# Tuning a nanobody against a putative Fis-like DNA-binding protein

The target is a putative Fis-like DNA-binding protein from Pseudomonadota.

Target sequence: MNLATPDSERSRATRKERRQAPAPLSQLVRQALDDYFEQLDGAEPSDLYHLVMAQAEQPLLERVMRHTGGNQTRAAALLGISRATLRKKLALYNIE

Starting nanobody, numbered sequentially rather than by an antibody scheme: EVQLVESGGGLVQAGGSLRLSCVASGIITDNNALAWYRQPPGNERDWVATIYVRLLRYADSVKGRFTVSRDNAKNTLYLQMNSLEPEDTATYYCWDFNRLIWGQGTLVTVSS

Every structure and every effect on binding below is computed, and none has been tested experimentally.

## The polar contacts of CDR2 and the CDR3 side chains

The first candidate, bearing p.Arg54Val and p.Leu100Asp, is predicted to underperform the starting design by a wide margin. The starting design remains the template, the best design so far and the one that receives the next changes.

In the template, Arg54 of the CDR2 loop hydrogen bonds to target Asn94 and the backbone of target Ala91, while Leu100 of the CDR3 loop rests on target Asp35, Tyr36 and Gln39. Valine's side chain cannot make those bonds, and aspartate would bring a negative charge near target Asp35. Either could hurt, but the candidate has no reliable pose to check.

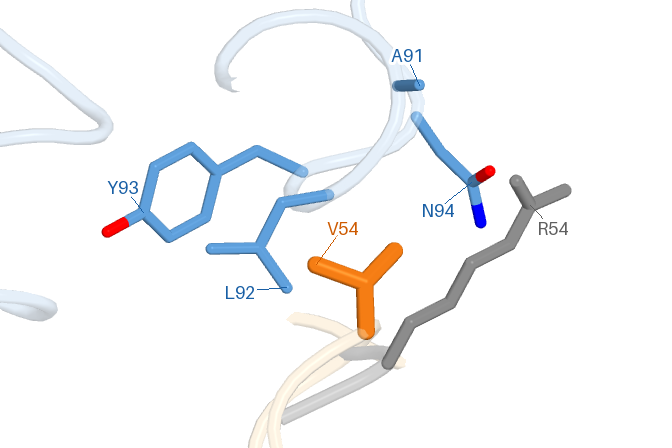
The p.Arg54Val change overlaid on the template's pose, with the old side chain gray, the new one orange, and target Ala91, Leu92, Tyr93 and Asn94 blue. Only one of the repeated predictions is pictured each time, with dashes for its possible hydrogen bonds; the text counts only contacts that most of the models share.

The binder bearing p.Arg57Asp and p.Trp95Leu is expected to stick to the target far worse than the template. Arg57 in CDR2 originally forms a salt bridge with target Asp47 and a hydrogen bond with target His50, and Trp95 in CDR3 covers target Tyr36, Gln39 and Leu40. The new contacts are uncertain, though repulsion between the aspartates and the loss of a broad ring are both plausible costs.

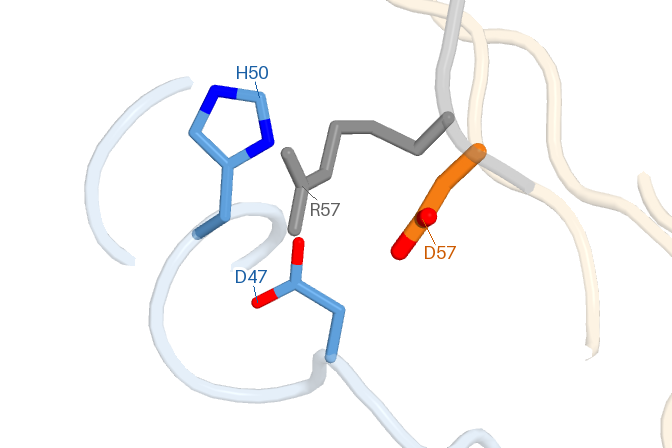
The p.Arg57Asp change beside target Asp47 and His50.

The candidate with p.Tyr52Phe and p.Asn98Ile, set against the template, is a weaker predicted binder. The template's Tyr52 in CDR2 lies across target Ala54, Gln55, Gln58 and Tyr93 and hydrogen bonds to Gln58, while Asn98 in CDR3 bonds to target Gln55. Both changes remove polar groups that suit these glutamines, but without a dependable pose that explanation stays tentative.

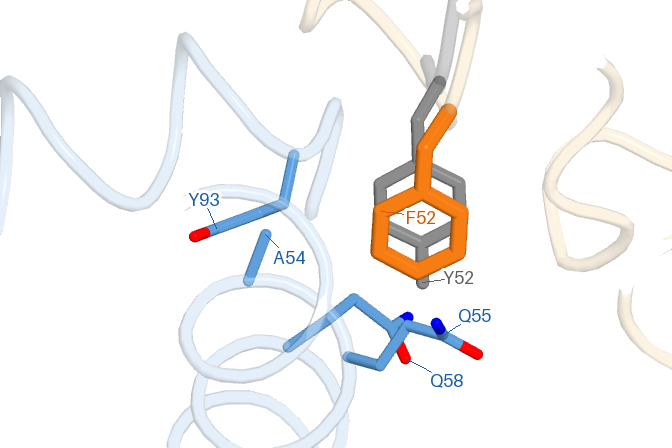
The p.Tyr52Phe change with target Ala54, Gln55, Gln58 and Tyr93.

Grafting p.Ala33Thr and p.Arg54Gln onto the template loosens its modeled grip on the target. In CDR1, Thr33 packs against target Leu51 and hydrogen bonds to target Gln55, both of which alanine only grazes. However, binder Asn98 loses its own bond to that glutamine. Binder Gln54 keeps the bond to target Asn94 but gives up arginine's contacts with target Ala91 and Leu92, and these losses may outweigh the gains.

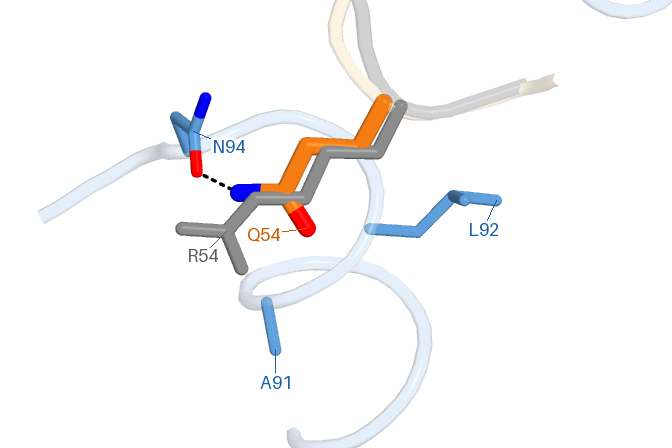
The p.Arg54Gln change near target Ala91, Leu92 and Asn94.

If the binder takes on p.Asp30His and p.Leu100Tyr, its engagement with the target is predicted to stay about the same, and the template is kept. Asp30 in CDR1 only brushes target Asn94, and histidine finds no steady partner. Binder Tyr100 meets target Asp35, Tyr36 and Gln39 just as leucine does, suggesting that there is room here for a larger neutral side chain.

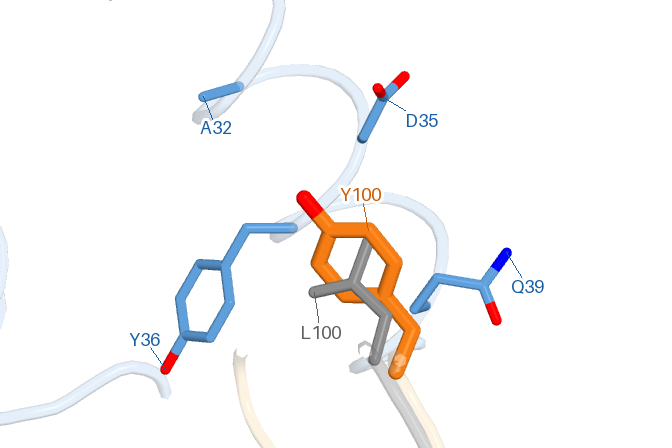
The p.Leu100Tyr change against target Asp35, Tyr36 and Gln39.

## The aromatic residues and their neighbors

The binder bearing p.Tyr52Asn and p.Asn98Tyr is computed to fall far short of the template. It removes the ring lying across target Ala54, Gln55 and Gln58, and puts a bulky one where binder Asn98 bonds to target Gln55. Lost packing or new crowding could be responsible, but the model cannot place this candidate with confidence.

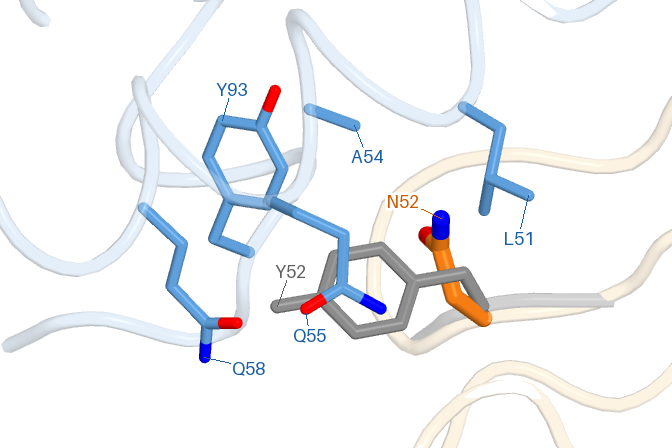
The p.Tyr52Asn change overlaid on the template's pose, with target Leu51, Ala54, Gln55, Gln58 and Tyr93.

With p.Phe97Trp and p.Leu100Thr, the binder is predicted to stick better than the template, so both changes are carried forward. Phe97 in CDR3 touches target Tyr36, Leu51 and Gln55. Tryptophan leaves the glutamine and adds target Leu40, Pro45 and Leu48, while binder Thr100 keeps all of leucine's partners.

Fuller coverage of this hydrophobic patch is a plausible reason, although the changes are not tested separately. The gain comes despite lost hydrogen bonds from binder Asn31, Tyr37 and Arg45 to target Gln58, Tyr36 and Glu44, respectively.

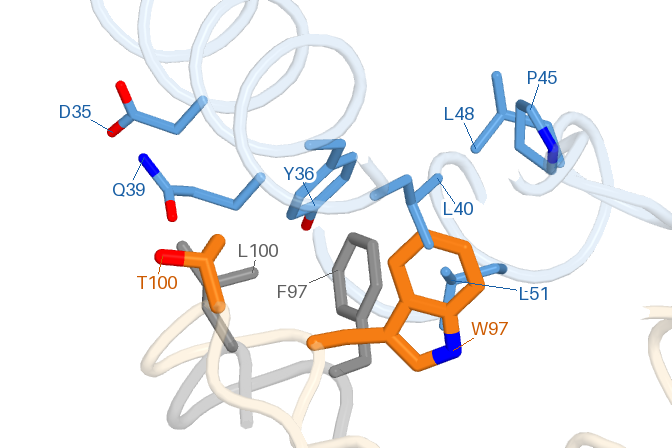
The p.Phe97Trp and p.Leu100Thr changes among target Tyr36, Gln39, Leu40, Pro45, Leu48 and Leu51.

The candidate with p.Asn31Ser and p.Tyr52Glu is a weaker predicted binder than this new template. In CDR1, Ser31 replaces a faint touch on target Gln58 with a backbone hydrogen bond to target Gln55. Binder Glu52 also bonds to that glutamine and reaches target Leu51, but leaves target Gln58. Elsewhere, binder Arg57 loses its bond to target His50. The new hydrogen bonds seem a poor exchange for an aromatic ring.

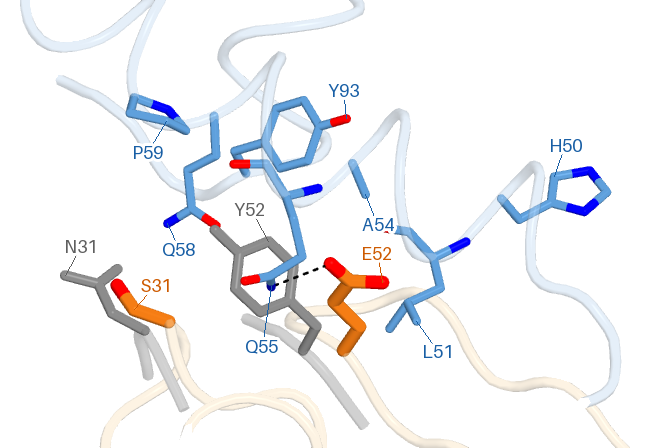
The p.Tyr52Glu and p.Asn31Ser changes near target Leu51, Ala54, Gln55 and Gln58.

Adding p.Arg54Asn and p.Arg57Val to the template is expected to loosen its grip. Binder Asn54 remains well connected, bonding to target Asn94 and the backbones of target Ala91 and Leu92. Binder Val57, however, loses the salt bridge to target Asp47 and scarcely reaches target His50. Valine may be too short for this position, though the other change could share the blame.

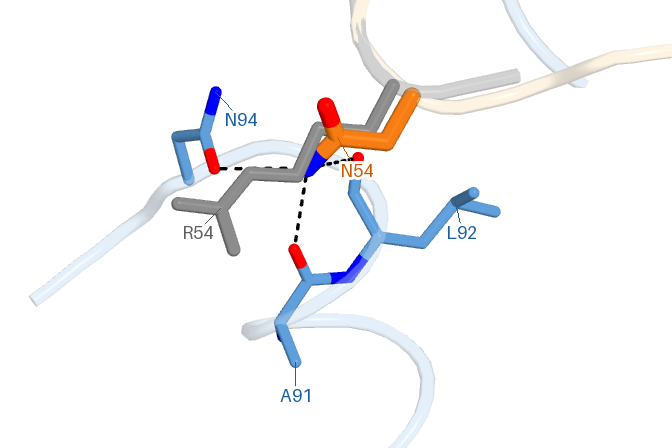
The p.Arg54Asn change with target Ala91, Leu92 and Asn94.

If the binder takes on p.Leu55Ile and p.Trp95Phe, its engagement is predicted to be impaired. In CDR2, Ile55 trades glancing contact with target His50 and Ala54 for packing against target Leu92 and Tyr93. Binder Phe95 settles on target Tyr36, leaving the target Gln39 and Leu40 that tryptophan covers. The smaller ring may lose more than the isoleucine gains.

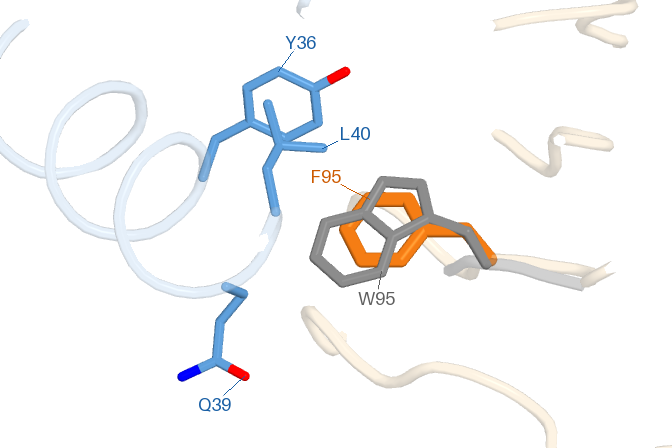
The p.Trp95Phe change beside target Tyr36, Gln39 and Leu40.

## The CDR1 rim and the patch around target Tyr36

The binder bearing p.Asn31Leu and p.Trp97Phe underperforms the template in the predictions. Binder Leu31 makes no lasting contact, where asparagine skims target Gln58. Binder Phe97 regains target Gln55 but no longer reaches target Leu40 or Pro45, and binder Thr100 slips off target Tyr36. This fits the idea that the patch rewards more reach than phenylalanine offers.

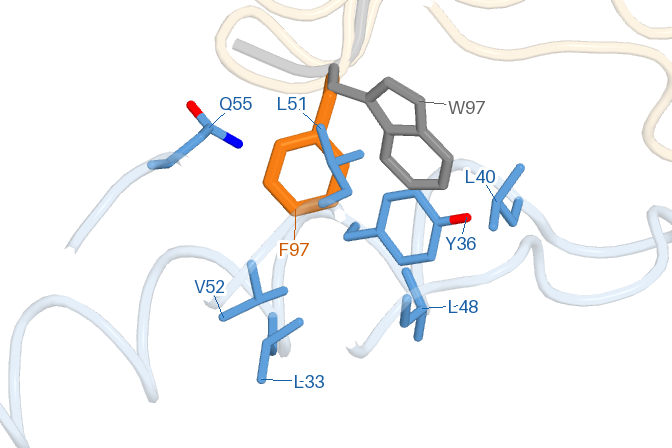
The p.Trp97Phe change among target Tyr36, Leu40, Leu48, Leu51 and Gln55.

A binder pairing p.Asn31Ser with p.Trp97Phe is expected to stick less well than the template. Binder Ser31 only grazes target Gln55, and binder Phe97 gives up target Leu40, Pro45 and Leu48. Because this candidate and the previous one share the phenylalanine, while binder position 31 contributes little contact in either, the ring change is the likelier cause.

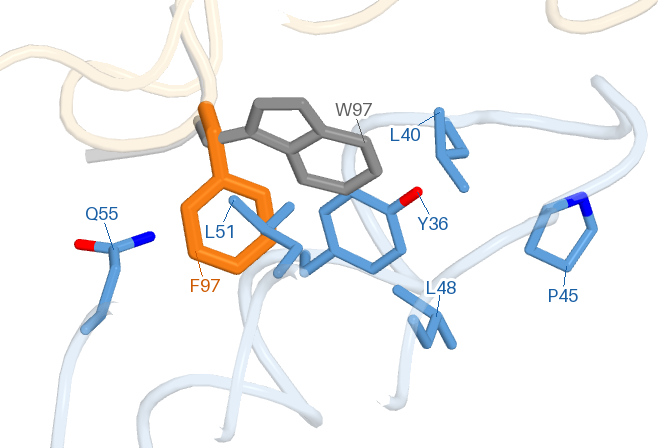
The p.Trp97Phe change with target Tyr36, Leu40, Pro45, Leu48, Leu51 and Gln55.

## The helix from target Asp47 to Gln58

The candidate with p.Tyr52Arg and p.Leu55Gly, set against the template, is a far weaker predicted binder. A flexible, charged side chain replaces the ring on target Ala54, Gln55 and Gln58. Glycine removes a leucine that only lightly touches target His50 and Ala54, but it may also make CDR2 floppier. No trustworthy pose emerges to clarify either effect.

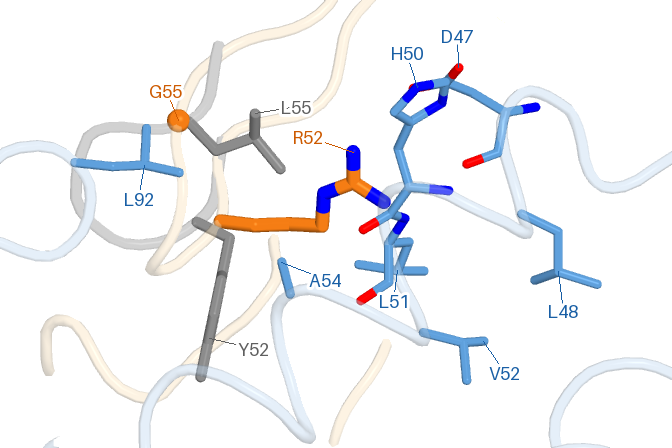
The p.Tyr52Arg and p.Leu55Gly changes overlaid on the template's pose, near target Asp47, His50, Leu51, Ala54 and Leu92.

Grafting p.Thr50Lys and p.Tyr52Gln onto the template greatly loosens its predicted grip. Thr50 in CDR2 sits just within reach of target Leu51, a hydrophobic neighbor that may not suit a long, charged lysine. Glutamine again removes the binder's ring from target Ala54, Gln55 and Gln58. The candidate's placement is uncertain, so these explanations rest on the template's contacts.

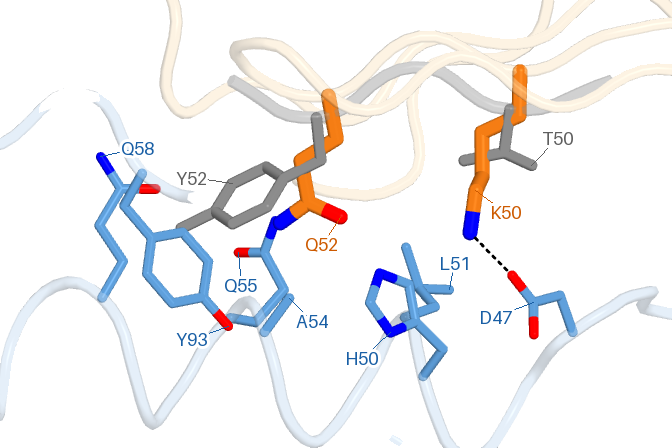
The p.Tyr52Gln and p.Thr50Lys changes with target Asp47, Leu51, Ala54, Gln55 and Gln58.

If the binder takes on p.Arg57Leu and p.Trp97Tyr, its engagement is predicted to be greatly enhanced, and this candidate becomes the template. Binder Leu57 gives up arginine's salt bridge and hydrogen bond, packing against target His50 and Leu51. Binder Tyr97 keeps target Tyr36, Leu48 and Leu51 and adds a hydrogen bond to target Asp47. Target Leu40 and Pro45, no longer covered by tryptophan, now meet Tyr37 of the binder's framework, while binder Asn98 loses its bond to target Gln55.

The changes may complement each other, with leucine supplying nonpolar contact and tyrosine giving target Asp47 a new polar partner. Neither can be credited alone.

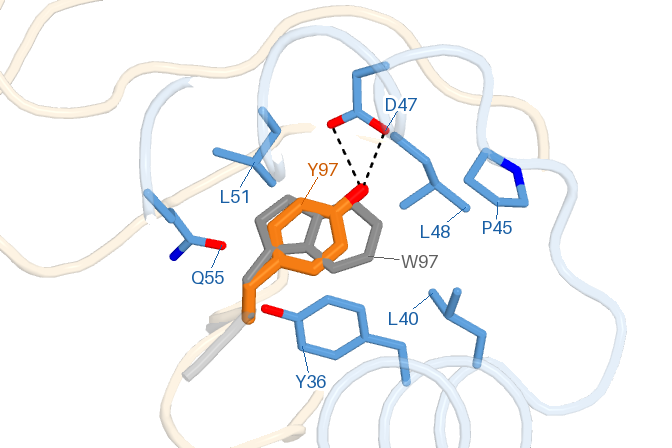
The p.Trp97Tyr change among target Tyr36, Leu40, Pro45, Asp47, Leu48 and Leu51.

The binder bearing p.Asn31Ser and p.Val53Trp is predicted to outperform that template, and both changes are kept. In CDR2, Val53 touches only target Tyr93, whereas tryptophan spans target Gln58, Tyr93 and Asn94. Next door, binder Arg54 gains a backbone hydrogen bond with target Leu92. Binder Ser31 loses asparagine's slight touch on target Gln58 and has no steady partner, so the larger ring is the more plausible contributor, though it is never tested alone.

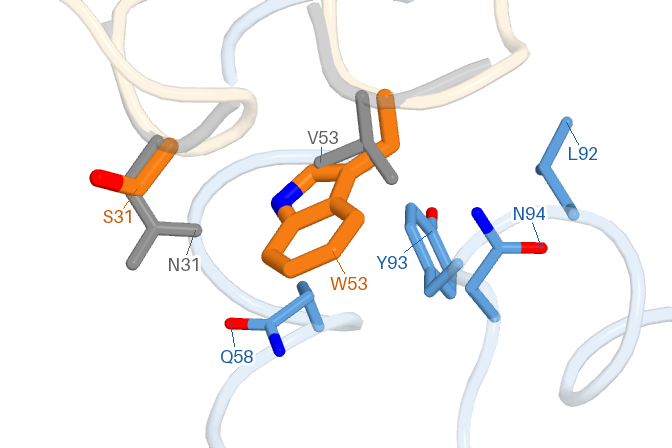
The p.Val53Trp and p.Asn31Ser changes near target Gln58, Leu92, Tyr93 and Asn94.

## What this target wants from a binder

This last candidate is the best overall, and is predicted to bind far better than the starting design. It carries p.Asn31Ser, p.Val53Trp, p.Arg57Leu, p.Phe97Tyr and p.Leu100Thr, and its interface is modeled with confidence.

Final sequence: EVQLVESGGGLVQAGGSLRLSCVASGIITDSNALAWYRQPPGNERDWVATIYWRLLLYADSVKGRFTVSRDNAKNTLYLQMNSLEPEDTATYYCWDYNRTIWGQGTLVTVSS

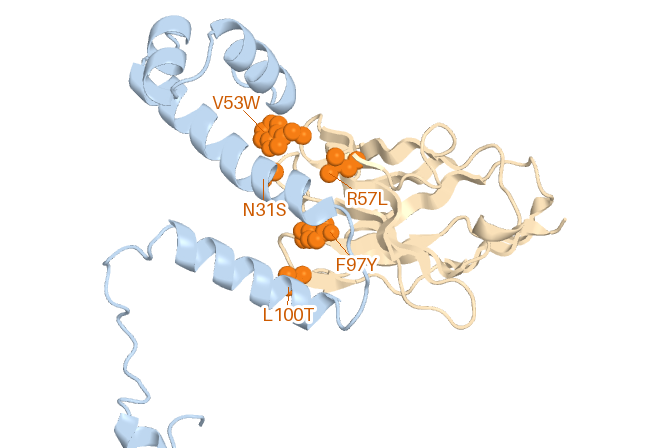
The whole final complex, with the target pale blue, the binder pale orange, and side chains that differ from the start as orange spheres.

The predictions favor broad aromatic and nonpolar coverage, supported by well-placed hydrogen bonds. In CDR3, that means Trp95 over target Gln39 and Leu40, and a ring at position 97 among target Tyr36, Leu48 and Leu51. The best pairing tried is binder Tyr97, bonding to target Asp47, with binder Leu57 on target His50 and Leu51, so the original salt bridge appears dispensable.

Elsewhere in CDR2, the predictions favor Tyr52 along target Leu51 to Gln58, Trp53 reaching target Tyr93 and Asn94, and Arg54 bonding to the target backbone at Ala91 and Leu92. The binder's framework residues Tyr37, Arg45, Trp47 and Trp102 hold the stretch from target Gln39 to Asp47, though they are never varied. Binder positions 30 and 31 appear peripheral, and position 100 accommodates neutral leucine, tyrosine or threonine.

Because the changes come in pairs, the warnings are inferences. Every candidate that replaces binder Tyr52, Arg54 or Trp95 is predicted to bind worse. The predictions also disfavor candidates with aspartate at binder position 57 or 100, both near target aspartates, a short valine at 57, a lysine at 50, or a return to phenylalanine at 97.